The site on this archaeal ribonuclease PIN domain-containing protein mixes exposed aromatic and aliphatic side chains with acidic residues and an arginine. A nanobody has to cover the nonpolar patches while accommodating the charges beside them. All structures and outcomes here reflect a prediction model's judgement of the interface rather than laboratory measurement.

Target sequence: MTVYVVDTSAILANFVGEEMVAPVRVYDELLKYKDEIPDYLYTFYEERLRFFEPSEESLGKVIEAAKRTGDYHRLSETDLHLIALAMDFNGVVVTNDLSVQNVCKVLNVRYMSYLSKEISKVFEWEIVCKSCGKVLDKKYDVCPYCGGEVGYRIKRSRKI

Starting nanobody: QVQLQESGGGLVQAGGSLRLSCAASGSIFSLNVMGWYRQAPGKQRELLASIPPSGSANYADSVKDRFTISRDNAKNTVYLQINSLKPEDTAVYYCNSNVLRLSSGRINYWGQGTQVTVSS

Structure prediction before any mutation:
């Protein structure tokens, strides 16, 4: 299971991953933009996006690395927390920022770019039971087949 | 939904040790912050220790030398090792699971608690 580490920009670009974490700073930033998130993604993020503080150890390593590369002055505190949280979770940083990517390279932290808002609209969603795996026709309170938890999953998308 | 069940409490002599366990059920344990609290009669519930999924534990100053929190994600279980117990540690000990979500904000799930009684 891959843990994606996301910031405000990635969320507002409608990035989706099966498991996502973000710094608590991103939660505070997103409160300002709640109306800009489509309802179907809002439900998905409610289930799949969690917010944490990075450890002091990882944050210290990120700051030191950013100073060595000369990127420190170009990175916000949220950017530093993003990279540190990825170290904590052994996750993949989702970013288009080259300075963030450069620090990730130095620290051997995985990263990827994200797609535009329009490309995110081609992903298809299905409703599934997390326990038995059955695909469902609506979001039931509990799975009608096994009583398990019901949630959303991204269908495998095709390149066009 | 997370359901939490504590175990491992009981009566122990001062200077003794106990290992509390909290078994979690449900699908969201692996990405929640787990914690231990206690509440003595007539006192407010206090946080003792917390451990996020990444494993970087945090402790209240009053217990950091004697208590250790750990988690086993494969067993969906969090532990609290409580050493060098004193009569003032007598309380009901509660397991907590919490998560910060975009719409719901911070959500806390609580166990029913396990009694720890330390005799002199």
């Amino acid at each position: 299971m891959t843990v994606y580490v996301v910031d405000t920009s990635a969320i507002l670009a409608n990035f989706v991953g099966e498991e996502m974490v973000a710094p608590v700073r991103v939660y505070d930033e997103l409160l300002k933009y709640k109306d800009e998130i489509p309802d179907y993604l809002y439900t998905f993020y409610e289930e799949r996006l969690r917010f944490f503080e990075p450890s002091e150890e990882s944050l210290g390593k990120v700051i030191e690395a950013a100073k060595r590369t000369g990127d420190y002055h170009r990175l916000s505190e949220t950017d530093l927390h993003l990279i540190a949280l990825a170290m904590d979770f052994n996750g993949v940083v989702v970013t288009n920022d080259l300075s963030v990517q450069n620090v990730c390279k130095v620290l051997n932290v995985r990263y990827m770019s994200y797609l535009s808002k329009e490309i995110s609209k081609v992903f298809e969603w299905e409703i599934v039971c997390k326990s038995c795996g059955k695909v469902l026709d609506k979001k039931y309170d509990v799975c009608p087949y096994c009583g398990g938890e019901v949630g959303y999953r991204i269908k495998r998308s095709r390149k066009i | 939904q997370v359901q939490l069940q504590e175990s491992g409490g009981g009566l122990v002599q001062a200077g003794g040790s106990l290992r509390l366990s909290c078994a979690a059920s449900g699908s969201i344990f692996s990405l929640n912050v787990m914690g231990w609290y206690r509440q003595a009669p007539g006192k407010q519930r206090e946080l003792l220790a917390s451990i996020p999924p990444s494993g970087s534990a945090n402790y209240a100053d009053s217990v950091k030398d004697r208590f250790t929190i750990s988690r086993d994600n494969a067993k969906n279980t969090v532990y609290l090792q409580i050493n060098s117990l004193k009569p003032e540690d007598t309380a009901v000990y509660y397991c907590n699971s919490n998560v910060l979500r975009l719409s719901s904000g911070r959500i806390n799930y609580w166990g029913q608690g396990t009694q720890v009684t330390v005799s002199s």

Numbering runs sequentially along each chain, without an antibody scheme.

## Variant 1: positions 53 and 54

Pro53 to Leu with Ser54 to Thr, in the binder's CDR2, scored below the starting design. Leucine kept proline's contact with target Phe89 but lost Phe52, while threonine gave up serine's contacts with target Asp88 and Phe89. Either loss of coverage could have contributed.

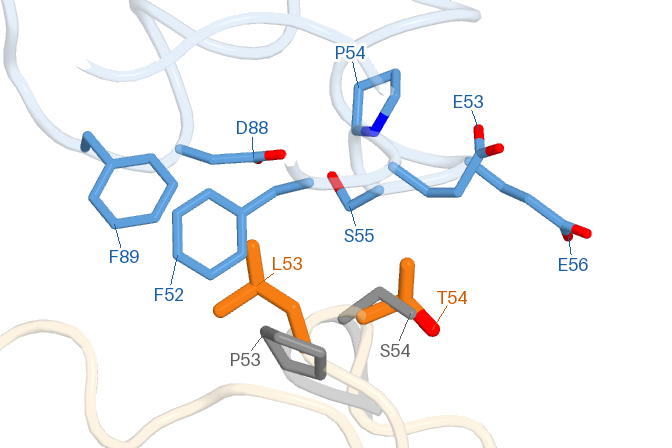
Pro53 to Leu and Ser54 to Thr near target Phe52, Asp88 and Phe89, with old side chains gray, new ones orange and target residues blue. Only one of the repeated predictions is pictured each time, with dashes for its possible hydrogen bonds; some don't hold up in repeat predictions, and the text doesn't count them.

## Variant 2: positions 53 and 101

Combining Pro53 to Tyr with Arg101 to Ser, in CDR3, left predicted affinity far lower than the start's. Tyrosine also missed target Phe52. Serine removed a positive charge near target Arg50 but only grazed the surface, and the backbone hydrogen bonds from binder Ser103 and Ser104 to target Glu46 disappeared.

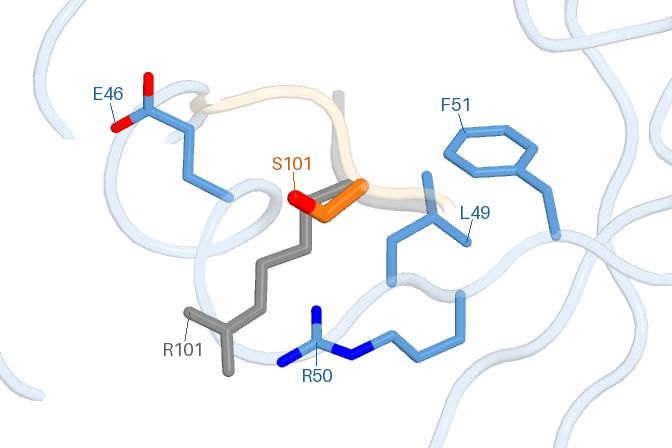
Arg101 to Ser beside target Glu46 and Arg50.

## Variant 3: position 52

Pro52 to Lys, in CDR2, came out behind the start in the prediction. Proline had only brushed target Phe52, whereas lysine hydrogen-bonded to the backbone of target Glu53. The contacts do not explain the decline.

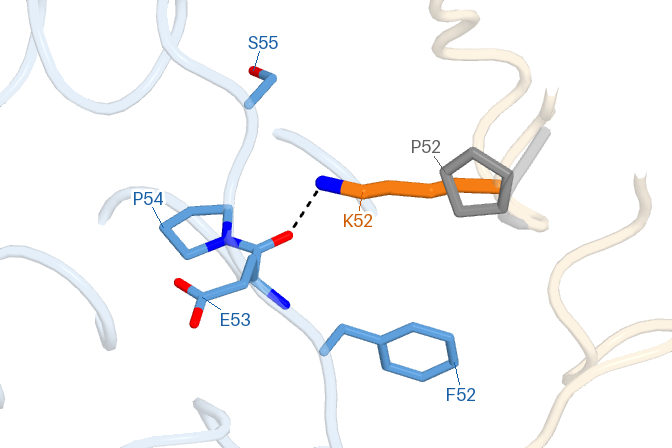
Pro52 to Lys near target Phe52 and Glu53.

## Variant 4: positions 53 and 99

Pro53 to Phe together with Val99 to Asp, in CDR3, scored far below the start. Proline had rested against target Phe52 and Phe89, and valine against Arg50. The variant could not be placed reliably, so any pairing of aspartate with that arginine remained unknown.

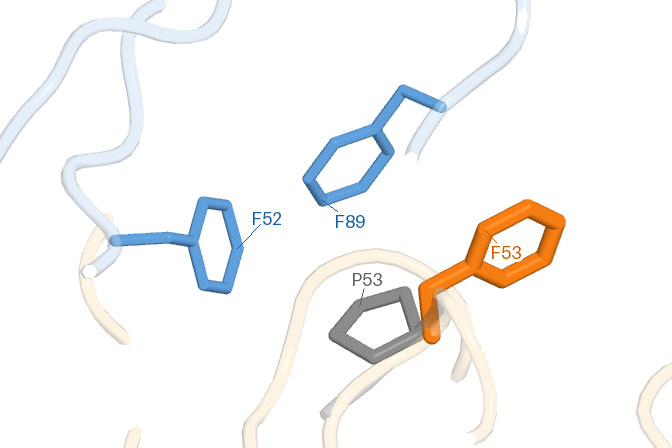
Pro53 to Phe, overlaid on the earlier pose, near target Phe52 and Phe89.

## Variant 5: position 33

Val33 to Met, in CDR1, left predicted affinity about unchanged. The longer side chain only skimmed target Phe52, which valine had contacted closely. The starting design remained the best design so far.

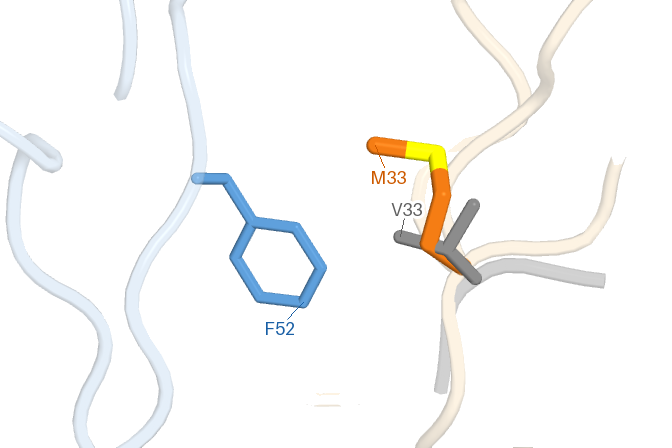
Val33 to Met beside target Phe52.

## Variant 6: positions 31 and 104

With Leu31 to Ile in CDR1 and Ser104 to Arg in CDR3, predicted affinity was far higher, and this became the best design so far. Isoleucine kept target Glu19 and exchanged Arg50 for Met1. Arginine replaced serine's side-chain hydrogen bond to target Glu46 with a salt bridge and closer packing, keeping the backbone bond.

Elsewhere, binder Val33 reached target Phe89, Pro52 and Ser54 made new contacts with target Asp88, and Pro53 left target Phe52. The gain could not be assigned to either edit alone.

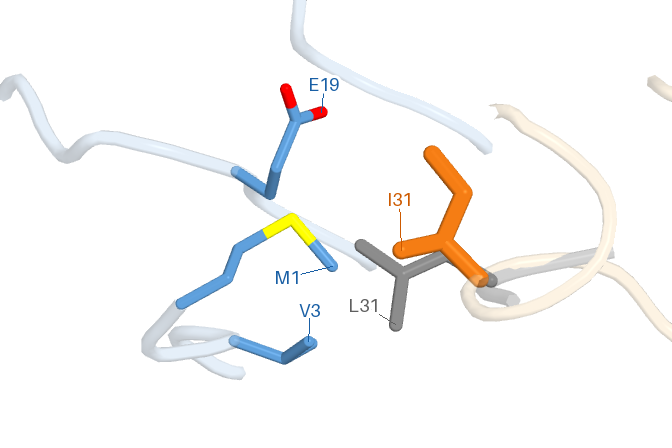
Leu31 to Ile near target Met1, Val3 and Glu19.

## Variant 7: positions 100 and 102

The CDR3 pair Leu100 to Val and Leu102 to Met scored below the best design so far. Valine retained target Tyr27 and Phe51 but fell short of Val24. Methionine kept leucine's hydrophobic partners and added target Tyr45 and backbone hydrogen bonds, which apparently did not compensate.

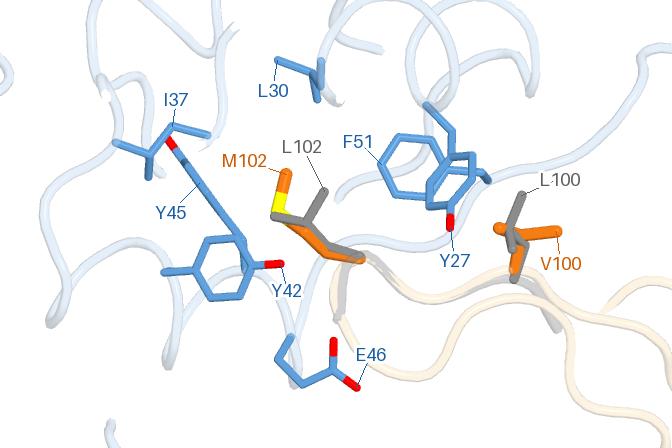
Leu100 to Val and Leu102 to Met among target Tyr27, Leu30, Tyr42, Tyr45 and Phe51.

## Variant 8: position 52

Pro52 to Tyr came out ahead in the prediction and was carried forward. Proline had contacted only target Asp88. Tyrosine lay against target Pro54, Ser55, Asp88 and Phe89 and hydrogen-bonded to the backbone of target residues 53 to 55, while binder Ser56 gained a bond to Asp88. A broad ring probably suited this partly nonpolar patch.

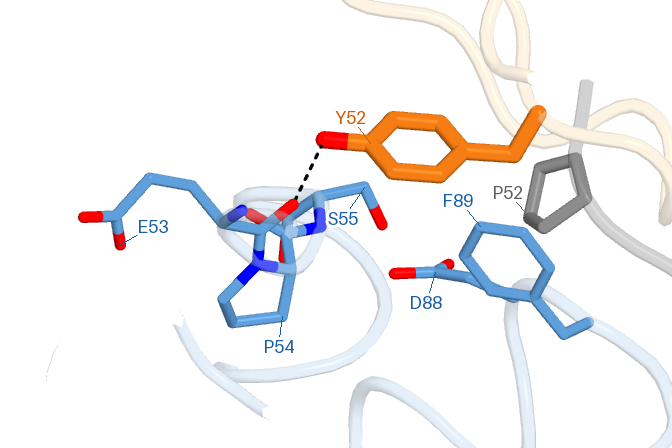
Pro52 to Tyr against target Pro54, Ser55, Asp88 and Phe89.

## Variant 9: position 53

Predicted affinity was lower after Pro53 to Ala. Alanine kept target Phe89 and added a backbone bond to Asp88, but binder Val33 lost Phe89, and Leu102 and Arg104 lost their backbone bonds to target Glu46. Proline's rigidity may have helped position the binder.

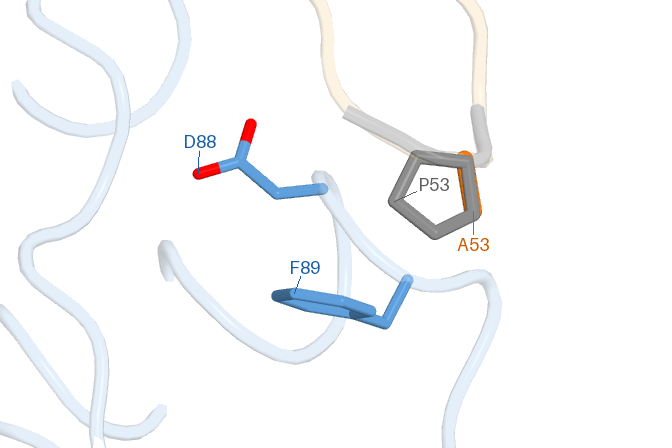
Pro53 to Ala beside target Asp88 and Phe89.

## Variant 10: positions 31 and 52

Ile31 to Leu with Tyr52 to Ala fell far behind in the prediction. Leucine left target Glu19, alanine kept none of tyrosine's contacts, and binder Ser54 lost its bonds to target Asp88. Removing the ring was a plausible cause, although the edits were not separated.

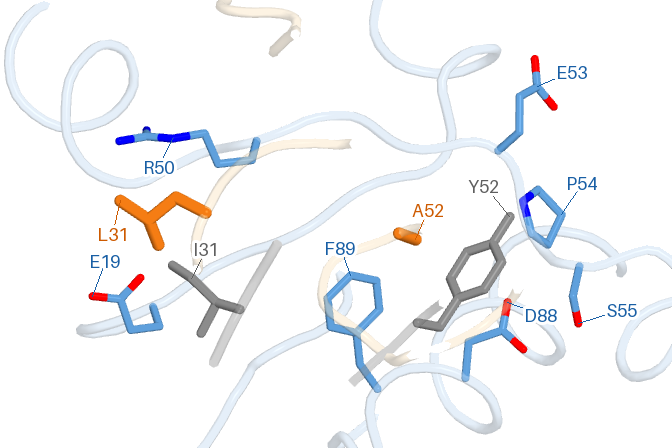
Ile31 to Leu and Tyr52 to Ala near target Glu19, Pro54, Asp88 and Phe89.

## Variant 11: positions 100 and 105

Leu100 to Phe and Gly105 to Ala, both in CDR3, scored below the best design so far. Phenylalanine reproduced leucine's contacts, while alanine lost glycine's faint touch on target Tyr27. Binder Arg104 lost its packing and backbone bond with target Glu46, perhaps because added bulk shifted the loop.

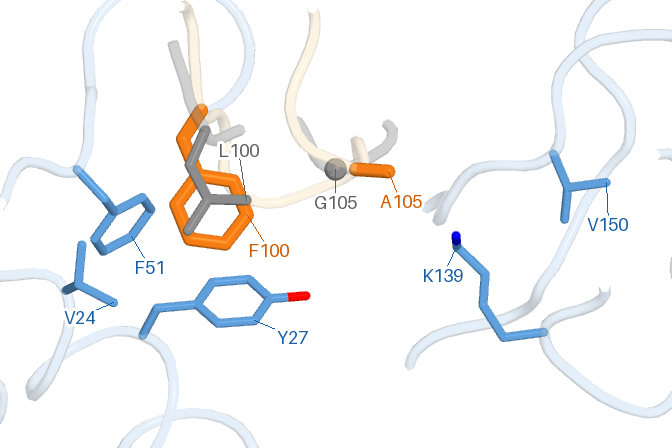
Leu100 to Phe and Gly105 to Ala near target Val24, Tyr27 and Phe51.

## Variant 12: position 58

Asn58 to Tyr, in CDR2, scored about level and was not retained. Asparagine had touched target Ser55 and bonded to the backbone of target Glu56, whereas tyrosine found no lasting partner. Those contacts therefore seemed dispensable.

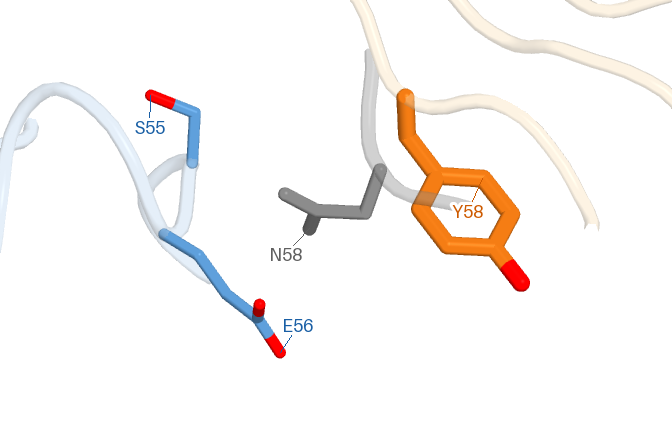
Asn58 to Tyr near target Ser55 and Glu56.

## Variant 13: position 104

Arg104 to His made little difference to predicted affinity, and arginine stayed. Histidine preserved the packing and backbone bond with target Glu46 but substituted a hydrogen bond for the salt bridge. A full positive charge appeared unnecessary.

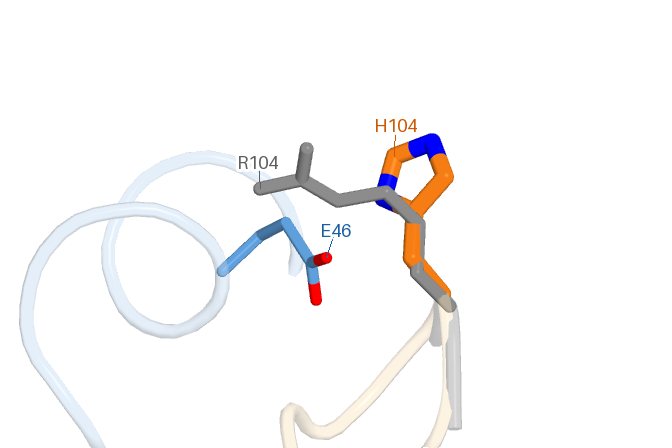
Arg104 to His beside target Glu46.

## Variant 14: positions 52 and 102

Predicted affinity was far lower for Tyr52 to Val with Leu102 to Ser. Of tyrosine's partners, valine kept only target Asp88. Serine hydrogen-bonded to target Glu46 but abandoned Leu30, Tyr42 and Phe51. Both edits uncovered nonpolar surface, which probably accounted for the drop.

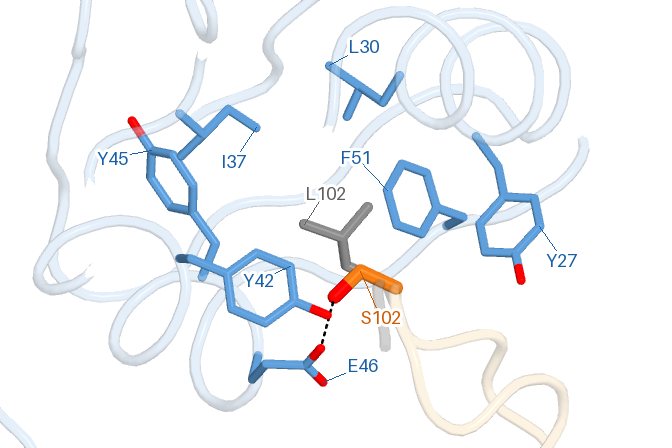
Leu102 to Ser among target Leu30, Tyr42, Glu46 and Phe51.

## Variant 15: positions 52 and 99

Tyr52 to Phe with Val99 to Met roughly tied with the best design so far and was not kept. Phenylalanine covered the same surface without tyrosine's hydrogen bonds, methionine matched valine against target Arg50 and Phe52, and binder Ile31 gained a backbone bond to Arg50. Unless these changes offset each other, the ring mattered more than its hydroxyl.

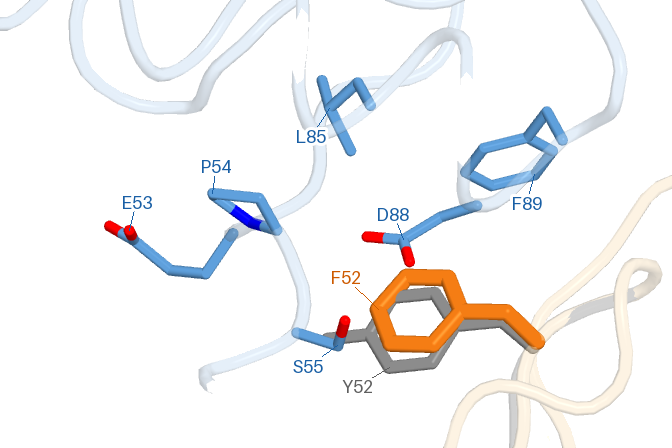
Tyr52 to Phe against target Pro54, Ser55, Asp88 and Phe89.

## Variant 16: positions 103 and 105

In CDR3, Ser103 to Thr with Gly105 to Tyr came out behind in the prediction. Threonine still met target Tyr42 and Glu46, while tyrosine made no stable contact. Binder residues 102 to 104 all lost their backbone bonds to Glu46, suggesting that the loop's shape was disturbed.

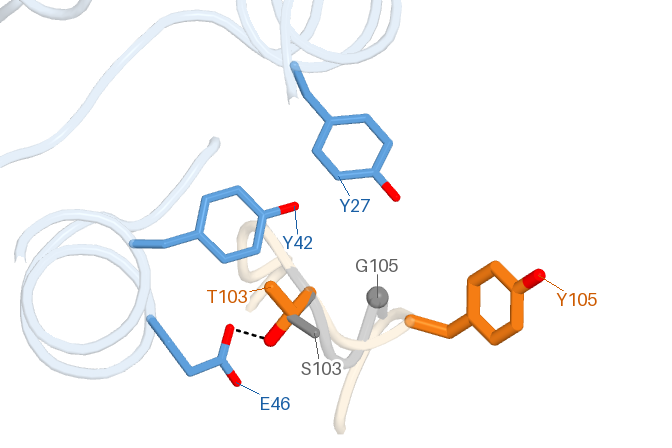
Ser103 to Thr and Gly105 to Tyr near target Tyr27, Tyr42 and Glu46.

## Variant 17: position 101

Arg101 to Leu left predicted affinity about the same and was not adopted. It removed the like charge beside target Arg50, but also arginine's packing there, leaving only glancing contacts. The two effects may have cancelled.

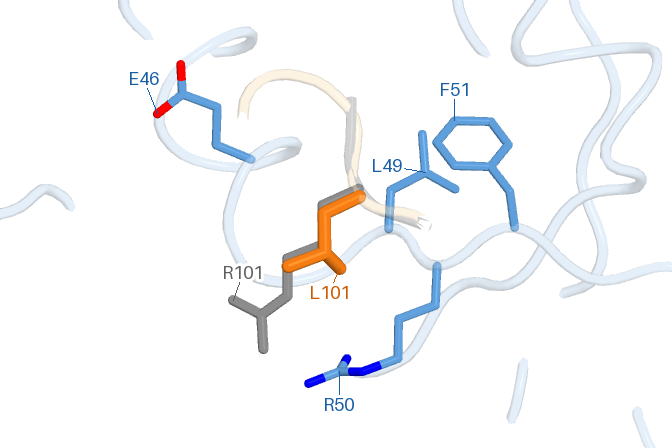
Arg101 to Leu near target Glu46 and Arg50.

## What the predictions favored

The best design overall was variant 8, carrying Leu31 to Ile, Pro52 to Tyr and Ser104 to Arg. It scored far above the start, with a confidently predicted interface.

Final nanobody: QVQLQESGGGLVQAGGSLRLSCAASGSIFSINVMGWYRQAPGKQRELLASIYPSGSANYADSVKDRFTISRDNAKNTVYLQINSLKPEDTAVYYCNSNVLRLSRGRINYWGQGTQVTVSS

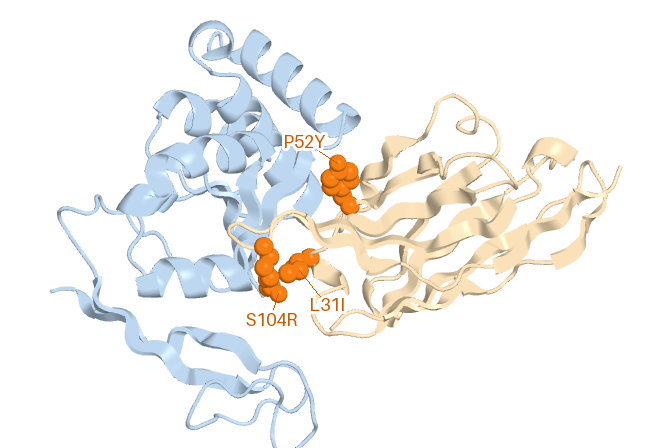
The final complex, with the target pale blue, the binder pale orange and side chains differing from the start as orange spheres.

The predictions favored an aromatic ring at binder position 52, covering target Pro54 and Phe89, followed by Pro53 and with Ser54 bonding to target Asp88. In CDR3, they favored leucines at 100 and 102 against the target's Val24, Tyr27, Leu30, Tyr42 and Phe51, and backbone bonds from residues 102 to 104 to target Glu46. Arginine or histidine suited binder position 104. Ile31 accompanied the large gain but was never tested alone. Binder positions 33, 58 and 101 tolerated the single edits tried.

The predictions disfavored lysine at binder position 52 and replacement of Pro53. On the evidence of paired edits only, they also argued against small residues at 52, serine at 102, aspartate at 99, resizing Leu100 and enlarging Gly105.